Exodeoxyribonuclease 7 small subunit and a nanobody: seventeen steps of mutation

The target is the exodeoxyribonuclease 7 small subunit from Chloroflexota.

Target sequence: MGKSREPGSLDFEASLTELESIVSKLENNQLSLQESLQLYKRGELLSKRCNQLLDEAELQIDEQFSSDE

Starting nanobody, the first parent sequence, numbered sequentially along the chain: EVQLVESGGGLVQTGGSLRLSCTASGSSVIIVWMGWYRQVPGTQYELVAGIIYRGRTNYEDSVKGRFTISRDNAKNTLYLQMNSLKPEDTGMYYCAGRDIKTLGSSWGQGTQVTVSS

The two are predicted to dock like this:
Amino acid sequence: MGKSREPGSLDFEASLTELESIVSKLENNQLSLQESLQLYKRGELLSKRCNQLLDEAELQIDEQFSSDE
Amino acid sequence: EVQLVESGGGLVQTGGSLRLSCTASGSSVIIVWMGWYRQVPGTQYELVAGIIYRGRTNYEDSVKGRFTISRDNAKNTLYLQMNSLKPEDTGMYYCAGRDIKTLGSSWGQGTQVTVSS
Repeated sequence: MGKSREPGSLDFEASLTELESIVSKLENNQLSLQESLQLYKRGELLSKRCNQLLDEAELQIDEQFSSDE
Repeated sequence: EVQLVESGGGLVQTGGSLRLSCTASGSSVIIVWMGWYRQVPGTQYELVAGIIYRGRTNYEDSVKGRFTISRDNAKNTLYLQMNSLKPEDTGMYYCAGRDIKTLGSSWGQGTQVTVSS
């Protein structure tokens, strides 16, 4: 239950939830430099995952509108 | 399951303004696209304006400059500010949304907008 999954396998809600948790931990600034860098890197991957999922959804929406025309 | 509830419709004179609201139930649901459609009975639905989760908007040409669509993602609420209303804007206005999981359309029950001379 503390096990991190690869960001590429997470759905949007899971990715966003973990990203928000990471931001909260970094804002408290009670971590070592190494811990902070590890969280920052994971946060970057989760952010890319969120944007990828939004890009995919937007593309499908755009295709549906084009198909209806 | 997403449920959409519209409010704000009514009767207004030409040149007037109305603000429509639409709230989605299930605040944990991510709705990637939301929009407003309108219909005069006996005609096809017309997309009036749409907005995606990240804020990009689109408008039908006849309403551009007069209507403003916006959304509050924290509240899962969609708005349509309608200014400079014309009789041609009369119709039933429906809120629609597509969640990120299915991308299938969910529709509200509609709110009537009537613009008199």

Nothing here was tested at the bench: the structures are computed, and so is every effect on binding.

1. In the binder's CDR2 loop, Y53 lies against F12 and L54 of the target. The mutation is Y53->W. True or false: compared with the parent sequence, it is predicted to change binding to the target very little. True; the two are expected to bind about equally, and the parent sequence stays as it was. W53 rests on the same two target residues. A likely reason is that one large aromatic side chain replaces another against an apolar surface.

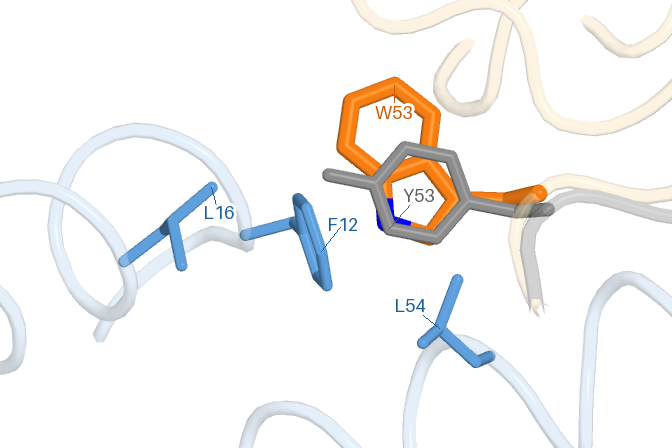
Close-up of Y53->W, with the old side chain gray, the new one orange and target residues F12, L16 and L54 blue. In every panel, a dashed line is a polar contact in that particular model; the discussion ignores those that don't recur across predictions.

2. K101, in the binder's CDR3, makes only a marginal contact with the target's E13. The mutation is K101->R. Would this variant be preferred over the parent sequence for engaging the target? No, the parent sequence is predicted to bind better, and it is kept. The model gives no reliable placement for R101, so its contacts are unknown. Both side chains are positively charged, so charge alone does not explain the result.

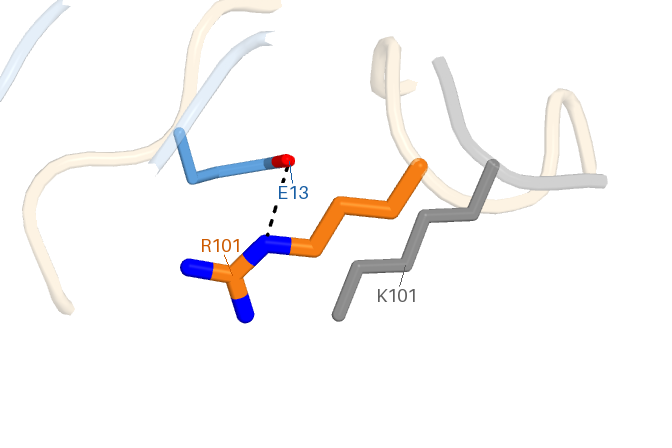
Close-up of K101->R beside target residue E13.

3. L103, also in CDR3, sits against A57, Q60 and I61 of the target. The mutation is L103->P. Indicate whether it raises, lowers or preserves predicted binding to the target. It lowers it, and L103 remains. The pose of the variant is too uncertain to read contacts from. Proline is smaller than leucine, so a loss of apolar bulk beside A57 and I61 may be part of the cause.

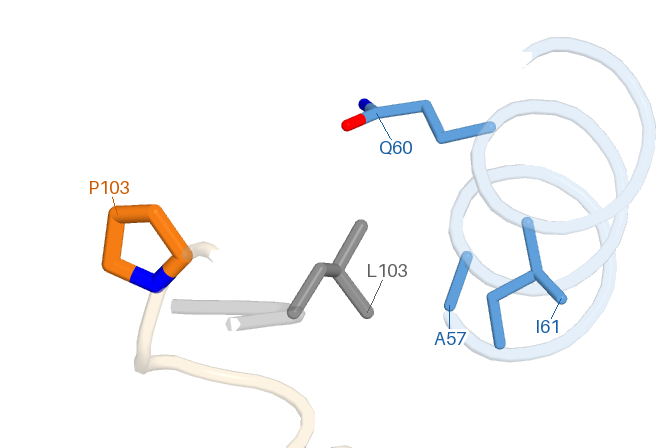
Close-up of L103->P, the variant laid onto the earlier design's pose, with target residues A57, Q60 and I61.

4. In the binder's CDR1, W33 contacts I61 and F65 of the target. The mutation is W33->R. Give a verdict on its predicted binding: tighter, looser or the same? Looser, and by a large margin, so the parent sequence stands. No trustworthy arrangement is modelled for R33. The probable problem is that a charged side chain replaces a broad aromatic one facing two apolar target residues.

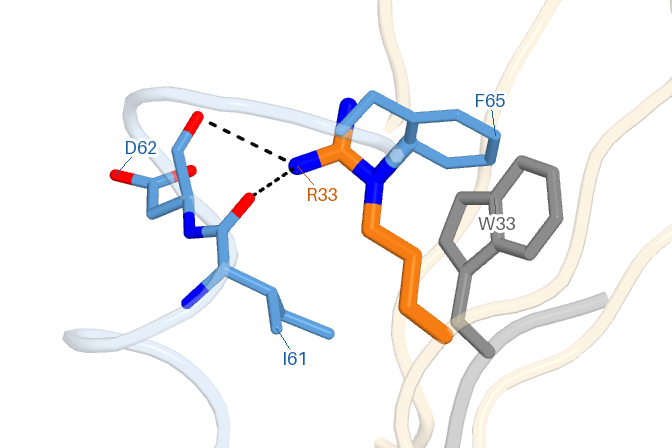
Close-up of W33->R near target residues I61, D62 and F65.

5. I52, in CDR2, touches the target's E58. The mutation is I52->V, which trims the side chain by one carbon. Weaker or stronger: how is the binder with this mutation predicted to compare with its parent? Stronger, so V52 is carried forward into a new parent sequence. V52 still touches E58, and the listed contact is unchanged. The contacts therefore do not explain the gain; they show only that the smaller apolar side chain is tolerated here.

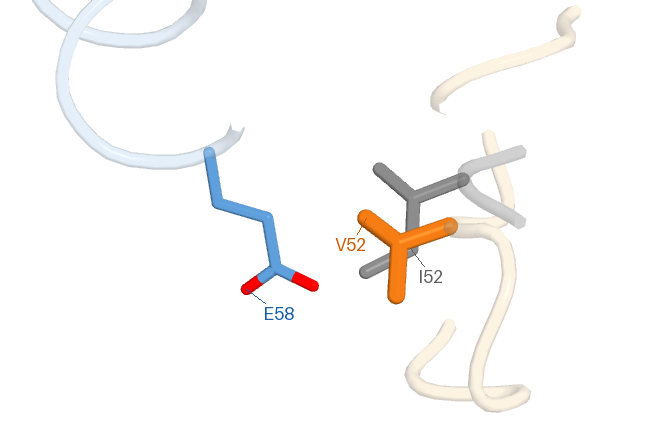
Close-up of I52->V beside target residue E58.

6. Y53 returns, still resting on the target's F12 and L54. This time the mutation is Y53->N. Would ordering it be expected to give a better binder than the parent sequence? No, a much worse one by prediction, and Y53 stays. The model does not settle on a dependable position for N53. Asparagine is small and polar, so it probably cannot replace the aromatic ring against F12 and L54, as tryptophan could in step 1.

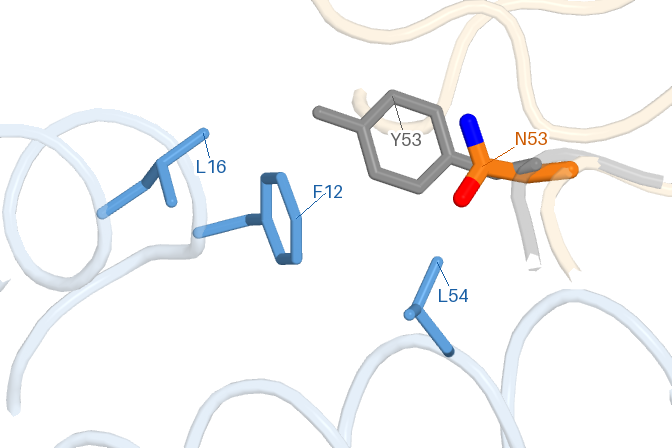
Close-up of Y53->N with target residues F12, L16 and L54.

7. Three CDR2 residues change together: Y53->M/R54->F/R56->S. Y53 covers the target's F12 and L54. R54 hydrogen-bonds to N51, lies on L54 and forms salt bridges with D55 and E58, while R56 forms a salt bridge with E58. True or false: compared with the parent sequence, the triple mutation is predicted to change binding very little. False; predicted binding deteriorates severely, and the parent sequence is retained. The variant has no pose firm enough to give new contacts. Removing two positive charges that face target acids is a plausible cause, but the three mutations cannot be separated.

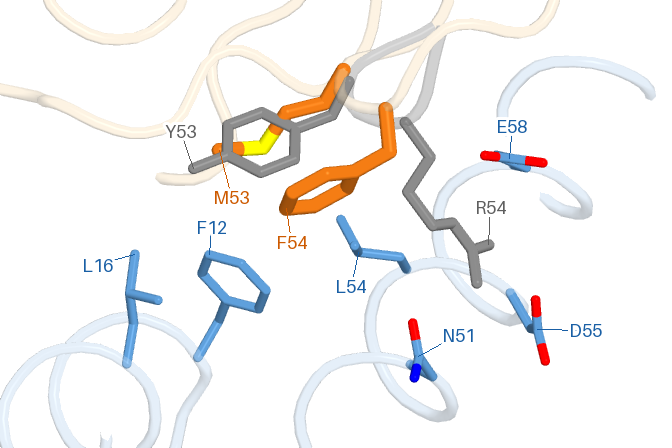
Close-up of R54->F and Y53->M, the variant laid onto the earlier design's pose, with target residues F12, L16, N51, L54, D55 and E58.

8. L103 again starts against the target's A57, Q60 and I61. The mutation is L103->N. Would this variant be preferred over the parent sequence for engaging the target? No, the parent sequence is predicted to bind better and continues unchanged. N103 gains a hydrogen bond to Q60, but its contacts with A57 and I61 are gone. The new polar contact apparently does not repay the lost apolar ones, which agrees with the proline result in step 3.

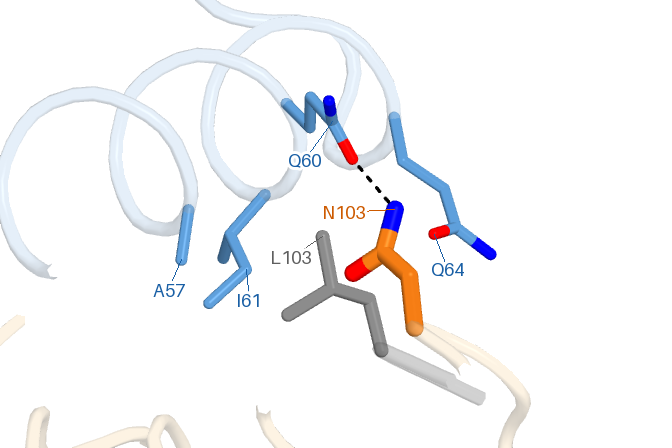
Close-up of L103->N with target residues A57, Q60, I61 and Q64.

9. In CDR3, R98 lies on the target's I61 and hydrogen-bonds to Q64. The mutation is R98->K. Indicate whether it raises, lowers or preserves predicted binding to the target. It raises it, and K98 joins V52 in the new parent sequence. K98 keeps both the contact with I61 and the hydrogen bond to Q64. The positive charge is kept too, so neither charge nor the listed contacts account for the improvement.

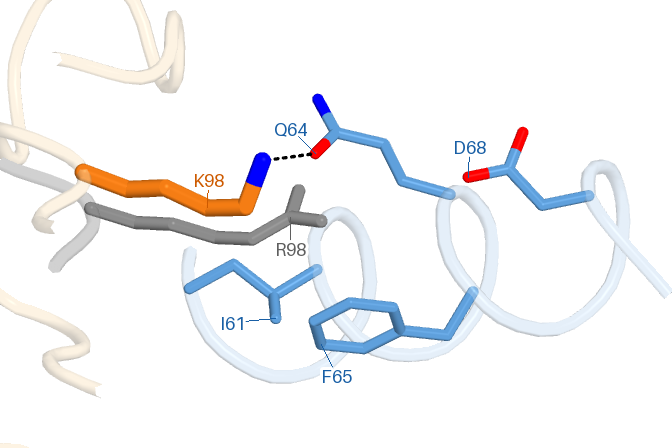
Close-up of R98->K with target residues I61, Q64, F65 and D68.

10. The next mutation is V52->R/Y53->L/I100->V. In the parent sequence V52 touches the target's E58, Y53 covers F12 and L54, and I100, in CDR3, meets F12. Give a verdict on predicted binding: tighter, looser or the same? Much looser, so none of the three is kept. R52 still touches E58 and adds a salt bridge with D62, and V100 still meets F12. However, L53 reaches only L54, V32 loses A57, and R56 loses its salt bridge with E58. The added charge pair seems not to offset these losses, though no single mutation can be blamed.

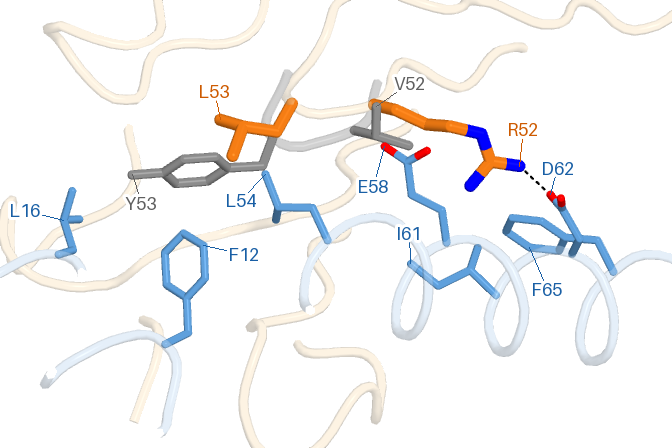
Close-up of V52->R and Y53->L with target residues F12, L16, L54, E58, I61, D62 and F65.

11. Now S28->D/Y53->T/R56->K. S28, in CDR1, hydrogen-bonds to the target's E13; Y53 rests on F12 and L54; R56 forms salt bridges with E58 and D62. Weaker or stronger: how should the binder with these mutations compare with its parent? Far weaker, according to the prediction, and the parent sequence holds. No new contact can be read with confidence. D28 would bring a negative charge towards the acidic E13, which may contribute, but its share cannot be told from those of the other two.

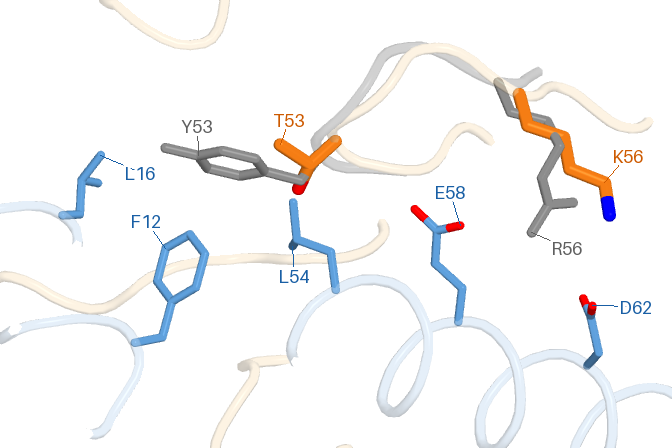
Close-up of Y53->T and R56->K with target residues F12, L16, L54, E58 and D62.

12. V32, in CDR1, sits against A57 and I61 of the target. The mutation is V32->D. Would ordering it be expected to give a better binder than the parent sequence? No, a far worse one by prediction, and V32 is kept for now. The model cannot place D32 reliably. The likely fault is a negative charge put where the target offers two apolar side chains.

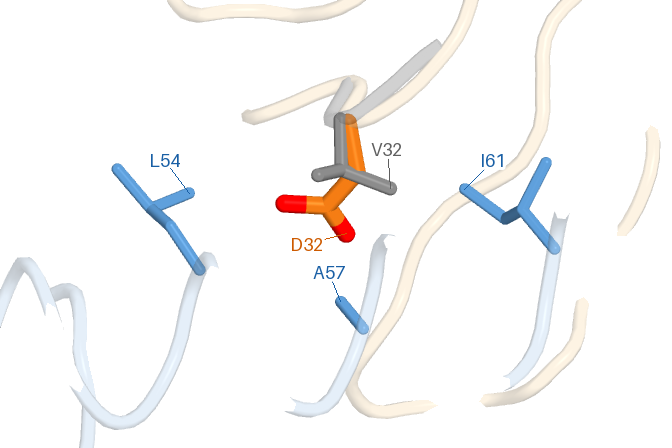
Close-up of V32->D, the variant laid onto the earlier design's pose, with target residues L54, A57 and I61.

13. Three neighbours in CDR1 change at once: I30->T/I31->L/V32->A. I30 lies on the target's F12, I31 has no steady contact, and V32 touches A57 and I61. True or false: compared with the parent sequence, the triple mutation is predicted to change binding very little. False; predicted binding improves, and all three mutations enter the new parent sequence. T30 stays on F12 and hydrogen-bonds to E13 through both its backbone and its side chain. L31 still has no steady contact, and A32 only grazes A57 and I61. Elsewhere, K101 gains a salt bridge with D11, while K98 loses its contact with I61. The new polar contacts may outweigh the lost apolar ones, but the three mutations are not isolated.

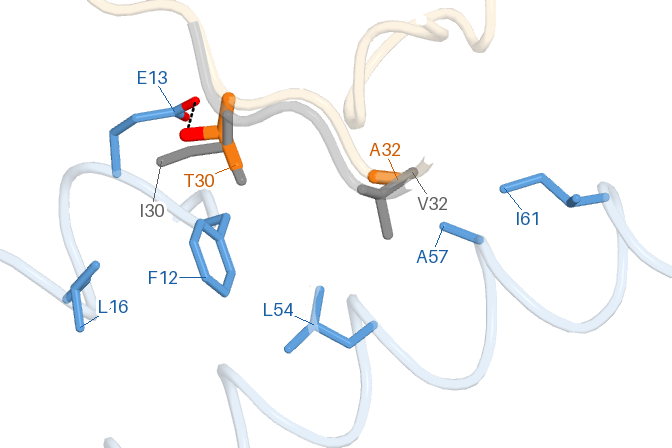
Close-up of I30->T and V32->A with target residues F12, E13, L16, L54, A57 and I61.

14. Y53 still covers the target's F12 and L54. The mutation is Y53->R. Would this variant be preferred over the parent sequence for engaging the target? No, the parent sequence is predicted to bind better, and Y53 stays. R53 touches the same two residues, so the contact list alone does not reveal the loss. A charged, non-aromatic side chain is probably a poorer match for this apolar pair.

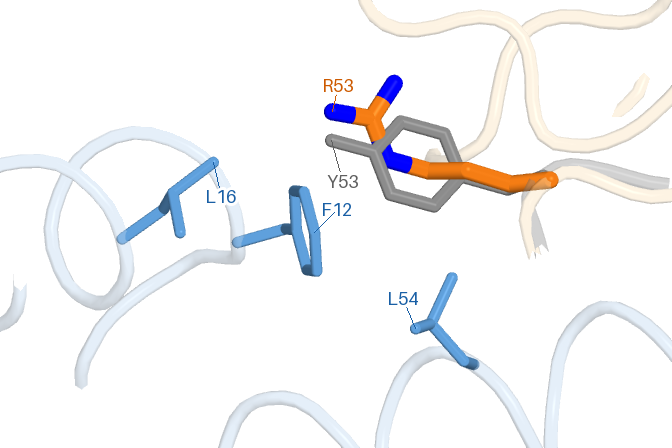
Close-up of Y53->R with target residues F12, L16 and L54.

15. W33 faces the target's I61 and F65, as before. The mutation is W33->L. Indicate whether it raises, lowers or preserves predicted binding to the target. It lowers it, and W33 remains. L33 meets the same two residues and is still apolar, but it is smaller and has no aromatic ring, which may make the contact less extensive.

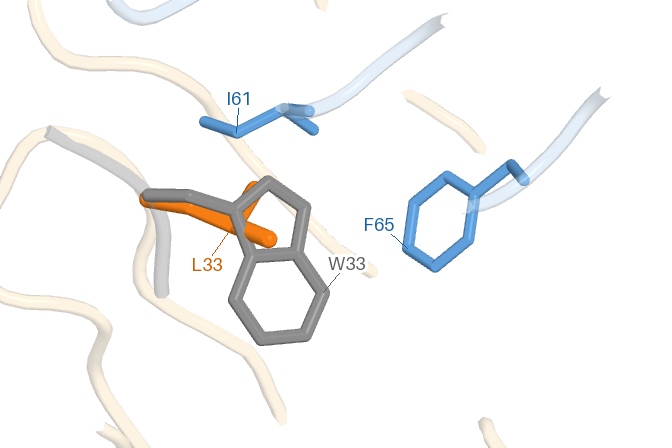
Close-up of W33->L with target residues I61 and F65.

16. The mutation is V29->P/V52->I/K101->I. V29, in CDR1, merely brushes the target's E13; V52 touches E58; K101 contacts D11 and forms salt bridges with D11 and E13. Give a verdict on predicted binding: tighter, looser or the same? Looser, so the parent sequence is unchanged. P29 and I52 keep the old contacts, and L103 gains A57. I101, however, has only a slight contact with the target's L53, and R56 loses its salt bridge with E58. Lost charge pairing is a reasonable suspect, though the mutations were made together.

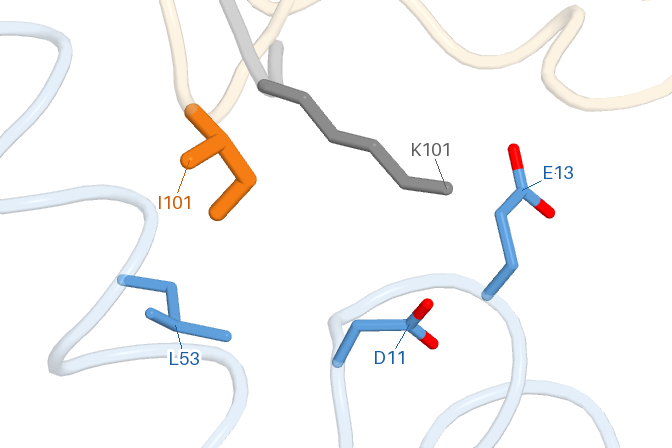
Close-up of K101->I with target residues D11, E13 and L53.

17. The last mutation is W33->Y/Y53->W/L103->F. W33 lies on the target's I61 and F65, Y53 on F12 and L54, and L103 on Q60 and I61. Weaker or stronger: how is the binder with these mutations predicted to compare with its parent? Weaker, and none is adopted. Y33 and W53 keep their predecessors' contacts, and F103 even adds A57. The contacts therefore do not explain the loss. Y53->W alone made little predicted difference in step 1, but that was in an earlier parent sequence, so the cause stays open.

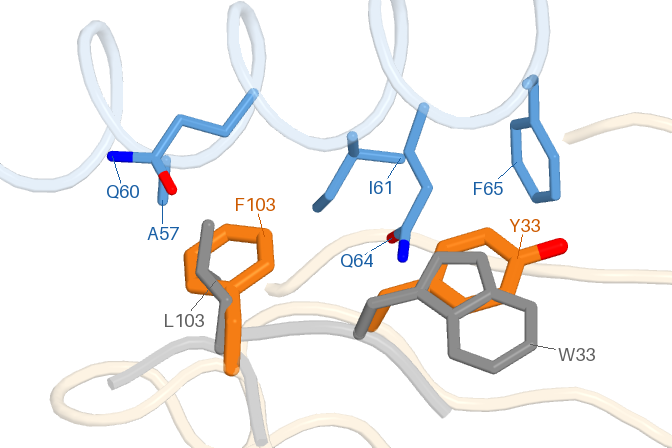
Close-up of L103->F and W33->Y with target residues A57, Q60, I61, Q64 and F65.

The parent sequence left by step 13 is the overall best. It carries I30->T, I31->L, V32->A, I52->V and R98->K, and is predicted to bind far better than the starting nanobody.

Final sequence: EVQLVESGGGLVQTGGSLRLSCTASGSSVTLAWMGWYRQVPGTQYELVAGIVYRGRTNYEDSVKGRFTISRDNAKNTLYLQMNSLKPEDTGMYYCAGKDIKTLGSSWGQGTQVTVSS

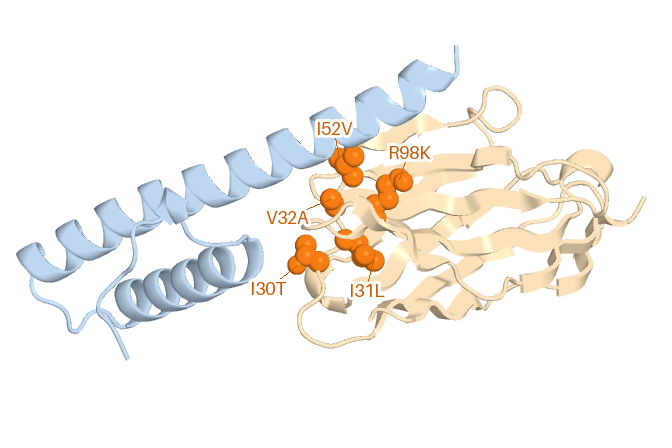
The whole final complex, with the target pale blue, the binder pale orange, and the side chains that differ from the start shown as orange spheres.

What does this target want from a binder? The predictions favor apolar side chains against its apolar helix residues and positive charges beside its acids. At 53, a large aromatic is the safest choice: tyrosine and tryptophan were about equal when compared alone, while asparagine and arginine fell behind. At 33, tryptophan is preferred to arginine and leucine; tyrosine was tried only in company. At 103, leucine is favored over proline and asparagine, and phenylalanine remains unresolved.

R54 and R56 face the target's N51, D55, E58 and D62, and K101 faces D11 and E13. Keeping these positive side chains is the cautious course, although R54 and R56 were changed only alongside other residues. Charge is not the whole story, since arginine at 101 was predicted to be worse than lysine. At 98, lysine is favored over arginine, and at 52, valine over isoleucine, for reasons the contacts do not show.

In CDR1, the set T30, L31 and A32 is favored as a group. Aspartate at 32 is best avoided, and a negative charge at 28, near E13, is a doubtful choice. Finally, keeping a contact does not guarantee keeping predicted binding: R53 and L33 touched the same target residues as their predecessors and still lost ground.